Substitutions in a nanobody against 3-deoxy-D-manno-octulosonic acid transferase

The target, from bacterial 3-deoxy-D-manno-octulosonic acid transferase: MSNFSDFIVYADESGDHGMVSIDSQYPVFALVFCVMRKADYITSVVPAMQQIKFSIWGHDAVILHEHEIRKNKGPFAVLRINRDLRERFLSDLNALIETTPMTLFASIINKQELLEKYSDPSNPYKIALRFCMERLHVMLTKQEEYGKSIHVIFESRGKREDNELALEFRRIAGNEGQWGYRHYNFSSFGFQPVFIPKFANSSGLQLADLTARPIGLSYLRPNQRNRAFDIIEPKLEKPVKCFP

The starting nanobody: DVQLVESGGGLVQPGGSLRLSCAASGRTSSIAQMGWFRQAPGKAREFVVAIDPDGNTLDAVSLEGRFTISRDNAKNTVYLQINSLRPEDTAVYYCASSRLWTDNIEKIERLFTYWGQGTLVTVSS

Predicted structure:
Amino acid sequence: MSNFSDFIVYADESGDHGMVSIDSQYPVFALVFCVMRKADYITSVVPAMQQIKFSIWGHDAVILHEHEIRKNKGPFAVLRINRDLRERFLSDLNALIETTPMTLFASIINKQELLEKYSDPSNPYKIALRFCMERLHVMLTKQEEYGKSIHVIFESRGKREDNELALEFRRIAGNEGQWGYRHYNFSSFGFQPVFIPKFANSSGLQLADLTARPIGLSYLRPNQRNRAFDIIEPKLEKPVKCFP
Amino acid sequence: DVQLVESGGGLVQPGGSLRLSCAASGRTSSIAQMGWFRQAPGKAREFVVAIDPDGNTLDAVSLEGRFTISRDNAKNTVYLQINSLRPEDTAVYYCASSRLWTDNIEKIERLFTYWGQGTLVTVSS
Repeated sequence: MSNFSDFIVYADESGDHGMVSIDSQYPVFALVFCVMRKADYITSVVPAMQQIKFSIWGHDAVILHEHEIRKNKGPFAVLRINRDLRERFLSDLNALIETTPMTLFASIINKQELLEKYSDPSNPYKIALRFCMERLHVMLTKQEEYGKSIHVIFESRGKREDNELALEFRRIAGNEGQWGYRHYNFSSFGFQPVFIPKFANSSGLQLADLTARPIGLSYLRPNQRNRAFDIIEPKLEKPVKCFP
Repeated sequence: DVQLVESGGGLVQPGGSLRLSCAASGRTSSIAQMGWFRQAPGKAREFVVAIDPDGNTLDAVSLEGRFTISRDNAKNTVYLQINSLRPEDTAVYYCASSRLWTDNIEKIERLFTYWGQGTLVTVSS
């Protein structure tokens, strides 16, 4: 494992991956891989995110979470009563996304269409994961990263759920699941999943978190104004797979 | 923020061929899919064919391969070649674009948010 990739991947999702009770207001599951060079992550992303937190709260113990930011909850409650502060915070987040050298790979699963089309559909997370890993494989091939270890960082959701995701990740990385036209040799790279808790305060996971819901909304409400997606879109590798 | 302008429509005899063009301008980097829809008199608008920036195409099965889409990325223009024209091909043909990609033909129109004004194709003897 001495041959590490120059790249690091942080993954996050928007929407519930469960198929039993589908939220009619957000019947989608979106998965995002936020891919950066480690040098850019260290020199640009981490310091910039830390500086935003210092300017708003005076400390960096705040974990950025899109849902709480949007709803002005928890540590973001201060933004509800101070419009100027809220505008500066959102402007700084937008600037962070705009200036970060990164590539986003995304996959969007329509859970209701999945149930309509298939009698026993695969878990949306497993489907989206395969699509995102395929796009990552294409990028790493173009970057001539052959034989290097590449880490994909996930936020831990608990031991059972992490183990299920890790198993599927390793199946894909081992060239298993021969469905359809097989085009990718995932053995060309040392793909490794890593799970870390939310309290680890990862800048990369927080950055990925900020992108996932706007991407899901761009599918769900394509005719509505979506400024967050407009800012994210230049980083987003096309095509964004919308399944089924 | 994307503008689409169709051209090339007109009157053609059955069995003839026609080439439609659609030039895109504005925020063309946001285009994930471009394609053609048509609306015959008294009918609902229907999907014809689409193409992504890499040249991958998606076409409606019912068109029997008579409709071919191609793309000139340097000009931000897509073309629709229509061969073996039939009277039932008479319709207004619309160019459209989407910021997202899908291959779900049944639901594809929902994702297309930018539309041209349309160009009329009339097939008659």

The target site includes a largely nonpolar patch around Y219, V240 and C242, the helix-borne acids E113, D230 and E233, and a loop carrying K238 and P239. The nanobody meets it mainly through CDR3, with some contact from CDR1. Residues are numbered sequentially along each chain, not by an antibody scheme. Every structure here, and every gain, loss or lack of change, is computed rather than measured.

1. Q: What does the CDR3 pair R99K/R110Q do to the starting design? A: Predicted affinity decreases sharply. In the parent sequence, the best design so far, R99 lies against target F229 and forms salt bridges with D230 and E233, while R110 hydrogen-bonds to the backbone of target Y219 and L220. The variant cannot be placed reliably. Neither replacement has arginine's broad guanidinium group, but this round cannot separate their effects.

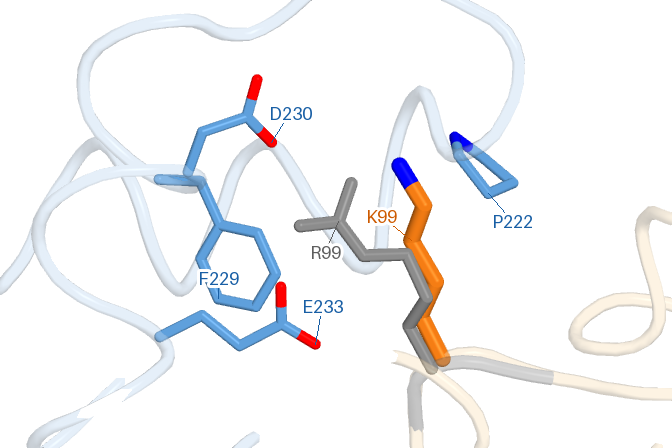
R99K beside target F229, D230 and E233, with the old side chain gray, the new one orange and target residues blue. Each close-up shows one of several predicted models, with close polar atoms joined by dashes; the text counts only contacts that most of the models share.

2. Q: How does S30H fare in CDR1? A: It is predicted to bind worse. Serine only grazes target E233 and K238, whereas histidine rests on E233 and hydrogen-bonds to it. CDR3 also gains hydrogen bonds to the target backbone. However, binder R27 and D103 lose their salt bridges to target D230 and K241 respectively, which may outweigh the gains.

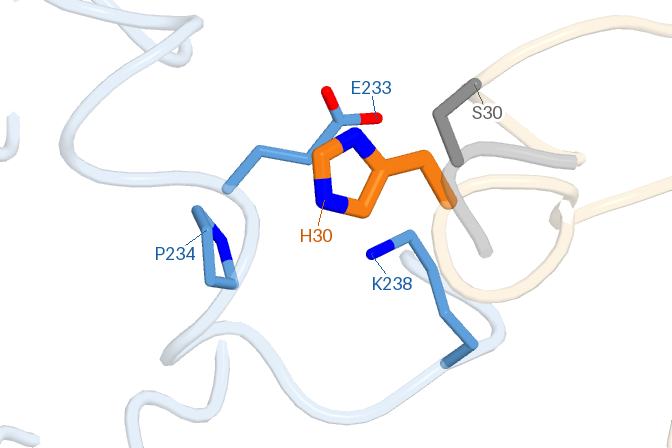
S30H with target E233, P234 and K238.

3. Q: What about R110M alone? A: This substitution is predicted to weaken binding greatly, and no dependable complex emerges. Methionine is long and flexible but cannot donate side-chain hydrogen bonds to the backbone of target Y219 and L220. That suggests arginine's polar tip matters here.

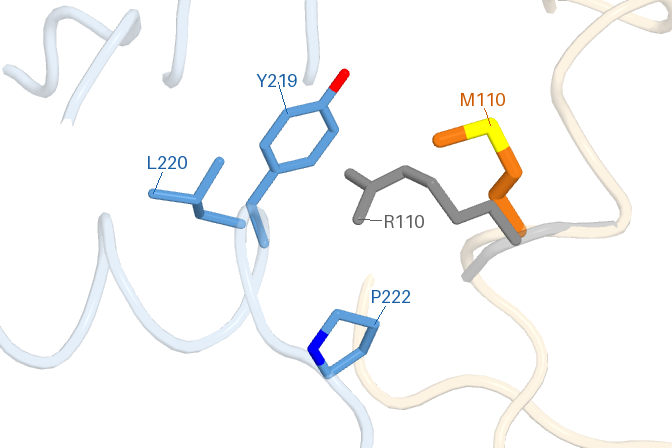
R110M with target Y219, L220 and P222.

4. Q: Back in CDR1, what follows from S30D? A: Predicted affinity decreases steeply. There is no trustworthy structure to inspect, but aspartate near target E233 could be repelled. Since histidine also loses, a small neutral residue may suit this position.

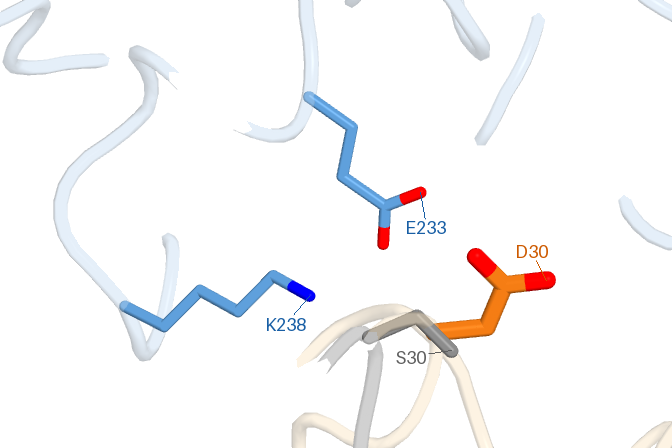
S30D with target E233 and K238.

5. Q: Does shortening a CDR1 amide, Q33N, matter? A: Yes, predicted affinity increases. Glutamine has no steady target contact, and asparagine merely brushes target P239, so the benefit is probably indirect. Binder D52 now rests on P239, R99 lies against target E233, and W101 adds a backbone hydrogen bond with target V240, although some contacts with target K238 and K241 go. Q33N joins the parent sequence.

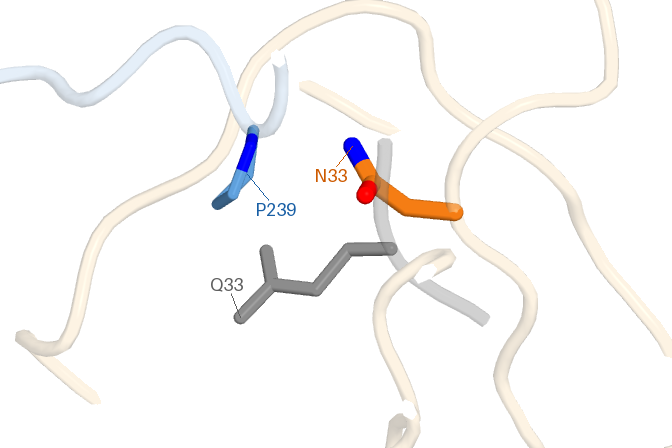
Q33N with target P239.

6. Q: What happens with D52R/R110V, spanning CDR2 and CDR3? A: The pair is predicted to bind far worse, with no reliable placement on the target. Arginine puts more bulk and the opposite charge where D52 meets target P239, and valine cannot reproduce R110's hydrogen bonds to target Y219 and L220. Round 3 suggests that losing R110 could suffice, leaving the effect of D52R unknown.

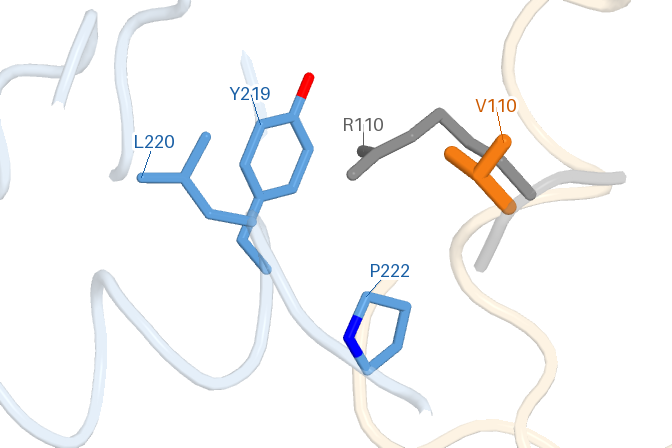
R110V with target Y219, L220 and P222.

7. Q: And a single change at that CDR2 position, D52W? A: It is predicted to weaken binding severely. Tryptophan still touches target P239, but CDR3 contacts shift. R99 gives up its salt bridge with target D230 and meets K238 and V240, while L100 loses target I108. The large ring plausibly disturbs how the nanobody sits.

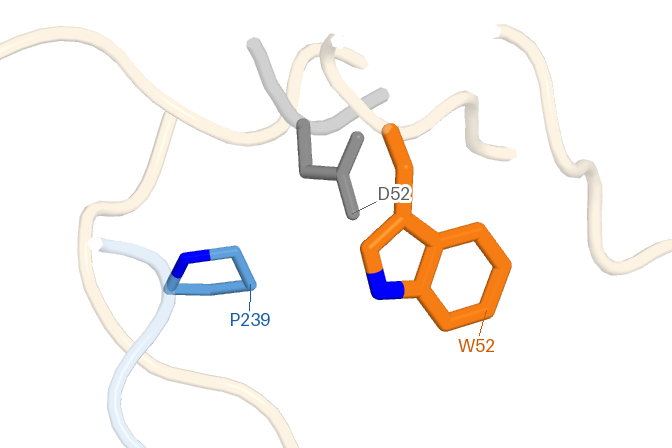
D52W with target P239.

8. Q: What does R27L do in CDR1? A: The variant is predicted to bind better and becomes the parent sequence. Arginine forms a salt bridge with target D230, whereas leucine makes no lasting contact, so the local change does not explain the result. Gains elsewhere may: binder P53 meets target K238, T102 hydrogen-bonds to the backbone of target C242, and R110 reaches target P222.

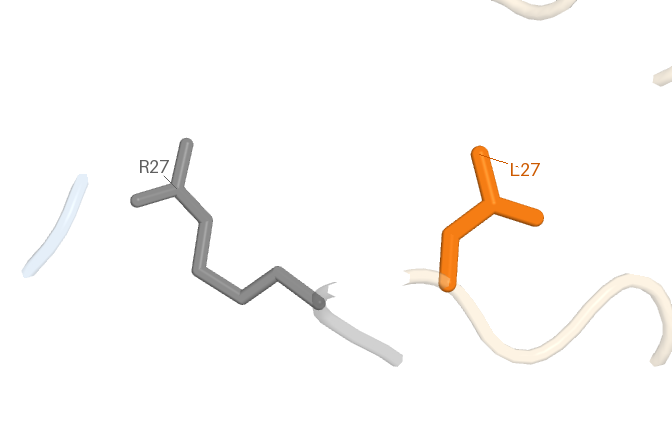
R27L, with the old binder laid onto the new pose and no target residue near enough to draw.

9. Q: How does CDR2 respond to P53W? A: Predicted affinity decreases. Proline sits against both target K238 and P239, while tryptophan keeps only K238. New CDR1 contacts with target E233 and K238 apparently do not compensate. Proline's compact ring may both fit this surface and hold its own loop in shape.

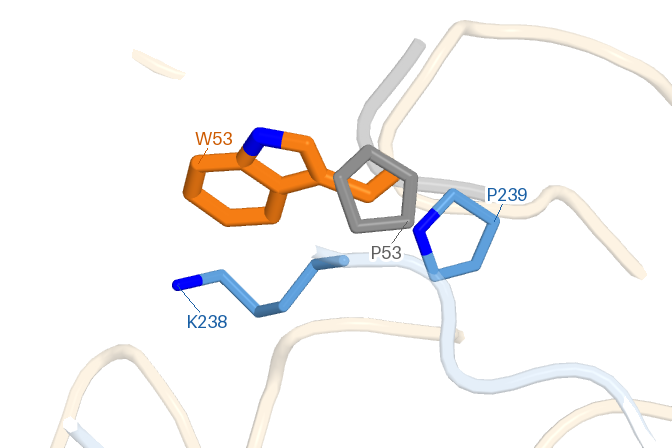
P53W with target K238 and P239.

10. Q: What comes of an aromatic ring in CDR3, L100F? A: The nanobody is predicted to bind worse. Both side chains contact target I108, S218, Y219, V240 and C242. With phenylalanine, though, binder R99 loses its salt bridge to target D230, and T102 and R110 lose hydrogen bonds to the target backbone. Despite new salt bridges elsewhere, the extra bulk seems to unsettle useful neighbors.

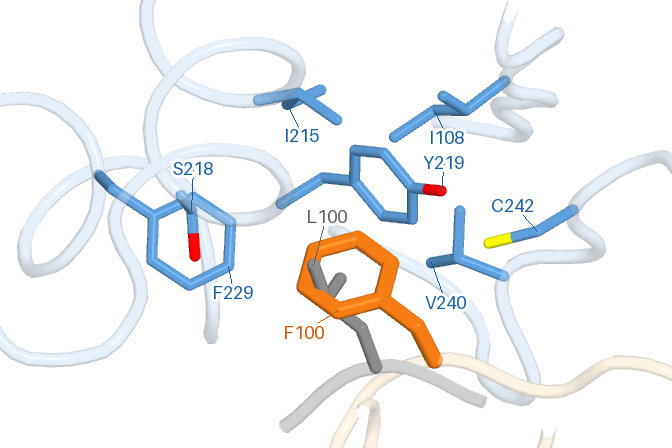
L100F with target I108, S218, Y219, V240 and C242.

11. Q: What is the effect of K107E/T113V, both in CDR3? A: Together they are predicted to strengthen binding, and both enter the parent sequence. K107 lies against target E113; glutamate brings a like charge near that acid but hydrogen-bonds to target Y219, to which binder R110 also gains a hydrogen bond. Valine keeps threonine's contacts with target P222 and N223, and may suit the proline ring better. Neither substitution can be credited alone.

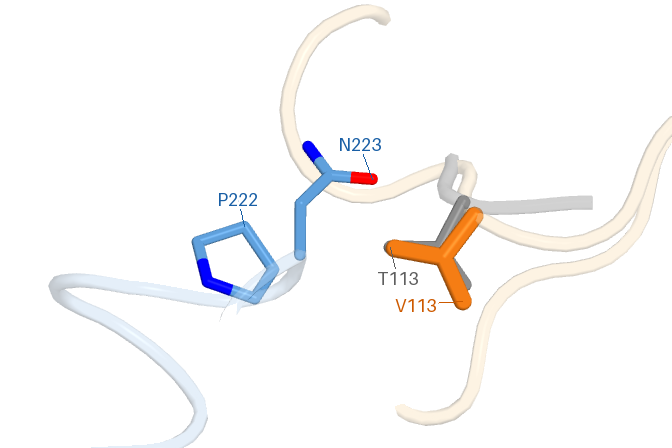
T113V with target P222 and N223.

12. Q: How does L100F behave in this new parent sequence? A: Again, predicted affinity decreases. The ring touches the same target residues as leucine, and binder R99 gains a backbone hydrogen bond with target V240 but once more loses its salt bridge to D230. The repetition supports the inference that extra bulk here compromises the adjacent arginine.

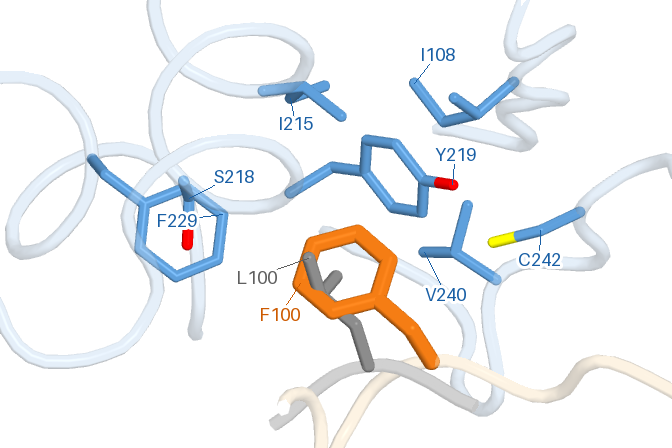
L100F among target I108, Y219, F229, V240 and C242.

13. Q: And P53W in the same background? A: It is predicted to weaken binding here too. Tryptophan retains target K238 and loses P239, even as binder S29 gains contact with target E233 and W101 with target K241. Added contacts elsewhere do not seem to replace proline's fit.

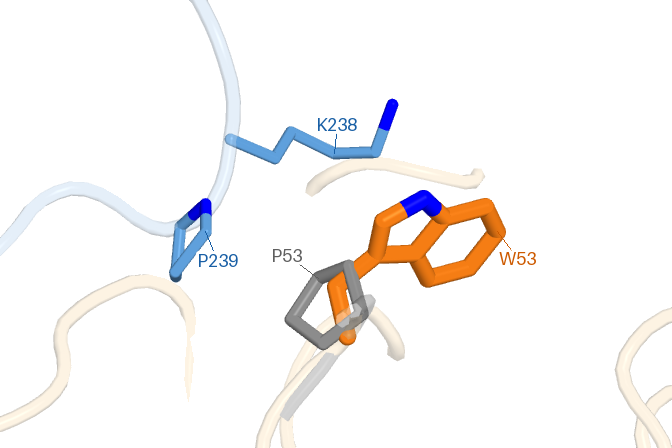
P53W beside target K238 and P239.

14. Q: What does E107S change in CDR3? A: Predicted affinity stays about the same, and the parent sequence keeps E107. Serine replaces the like-charge approach to target E113 with a hydrogen bond, but binder residues 107 and 110 each lose a hydrogen bond to target Y219. These effects may roughly cancel.

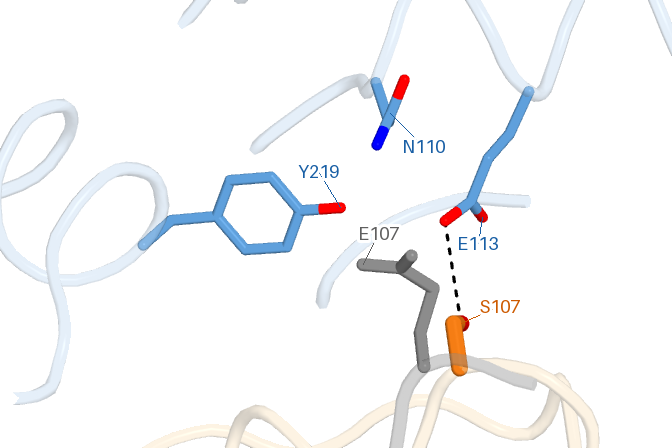
E107S with target N110, E113 and Y219.

The best design carries R27L/Q33N/K107E/T113V, has a confidently modelled interface, and is predicted to bind far better than the start.

Its sequence: DVQLVESGGGLVQPGGSLRLSCAASGLTSSIANMGWFRQAPGKAREFVVAIDPDGNTLDAVSLEGRFTISRDNAKNTVYLQINSLRPEDTAVYYCASSRLWTDNIEEIERLFVYWGQGTLVTVSS

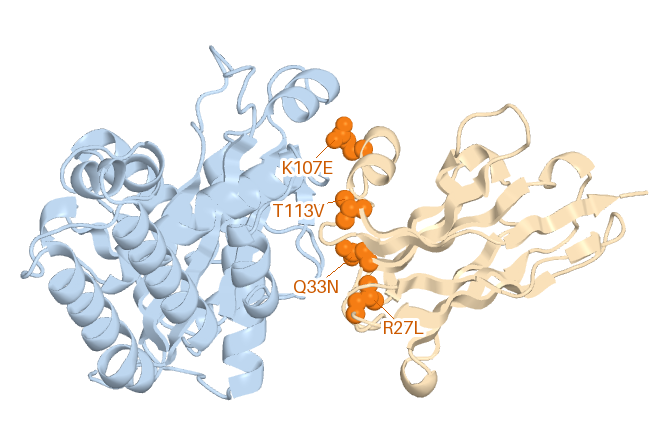
The whole final complex, with the target pale blue, the binder pale orange and side chains that differ from the start as orange spheres.

For this target, the predictions favor an interface carried by CDR3. They favor arginine at binder position 99, paired with target D230 and E233, and leucine at 100, seated in the patch around target Y219 and V240. Arginine is also preferred at 110, where it donates hydrogen bonds to the backbone of target Y219 and L220. Binder W101 pairs its backbone with target V240 and C242, and L111 rests on target Y219, though neither is varied here.

Around that core, the predictions favor compact binder residues: serine at 30, asparagine at 33, and aspartate at 52 and proline at 53 against target P239. Leucine is preferred to arginine at 27, glutamate and serine serve about equally at 107, and valine at 113 has support only as part of a pair. They argue against replacing R110, putting histidine or aspartate at 30, and placing large aromatic rings at 52, 53 or 100.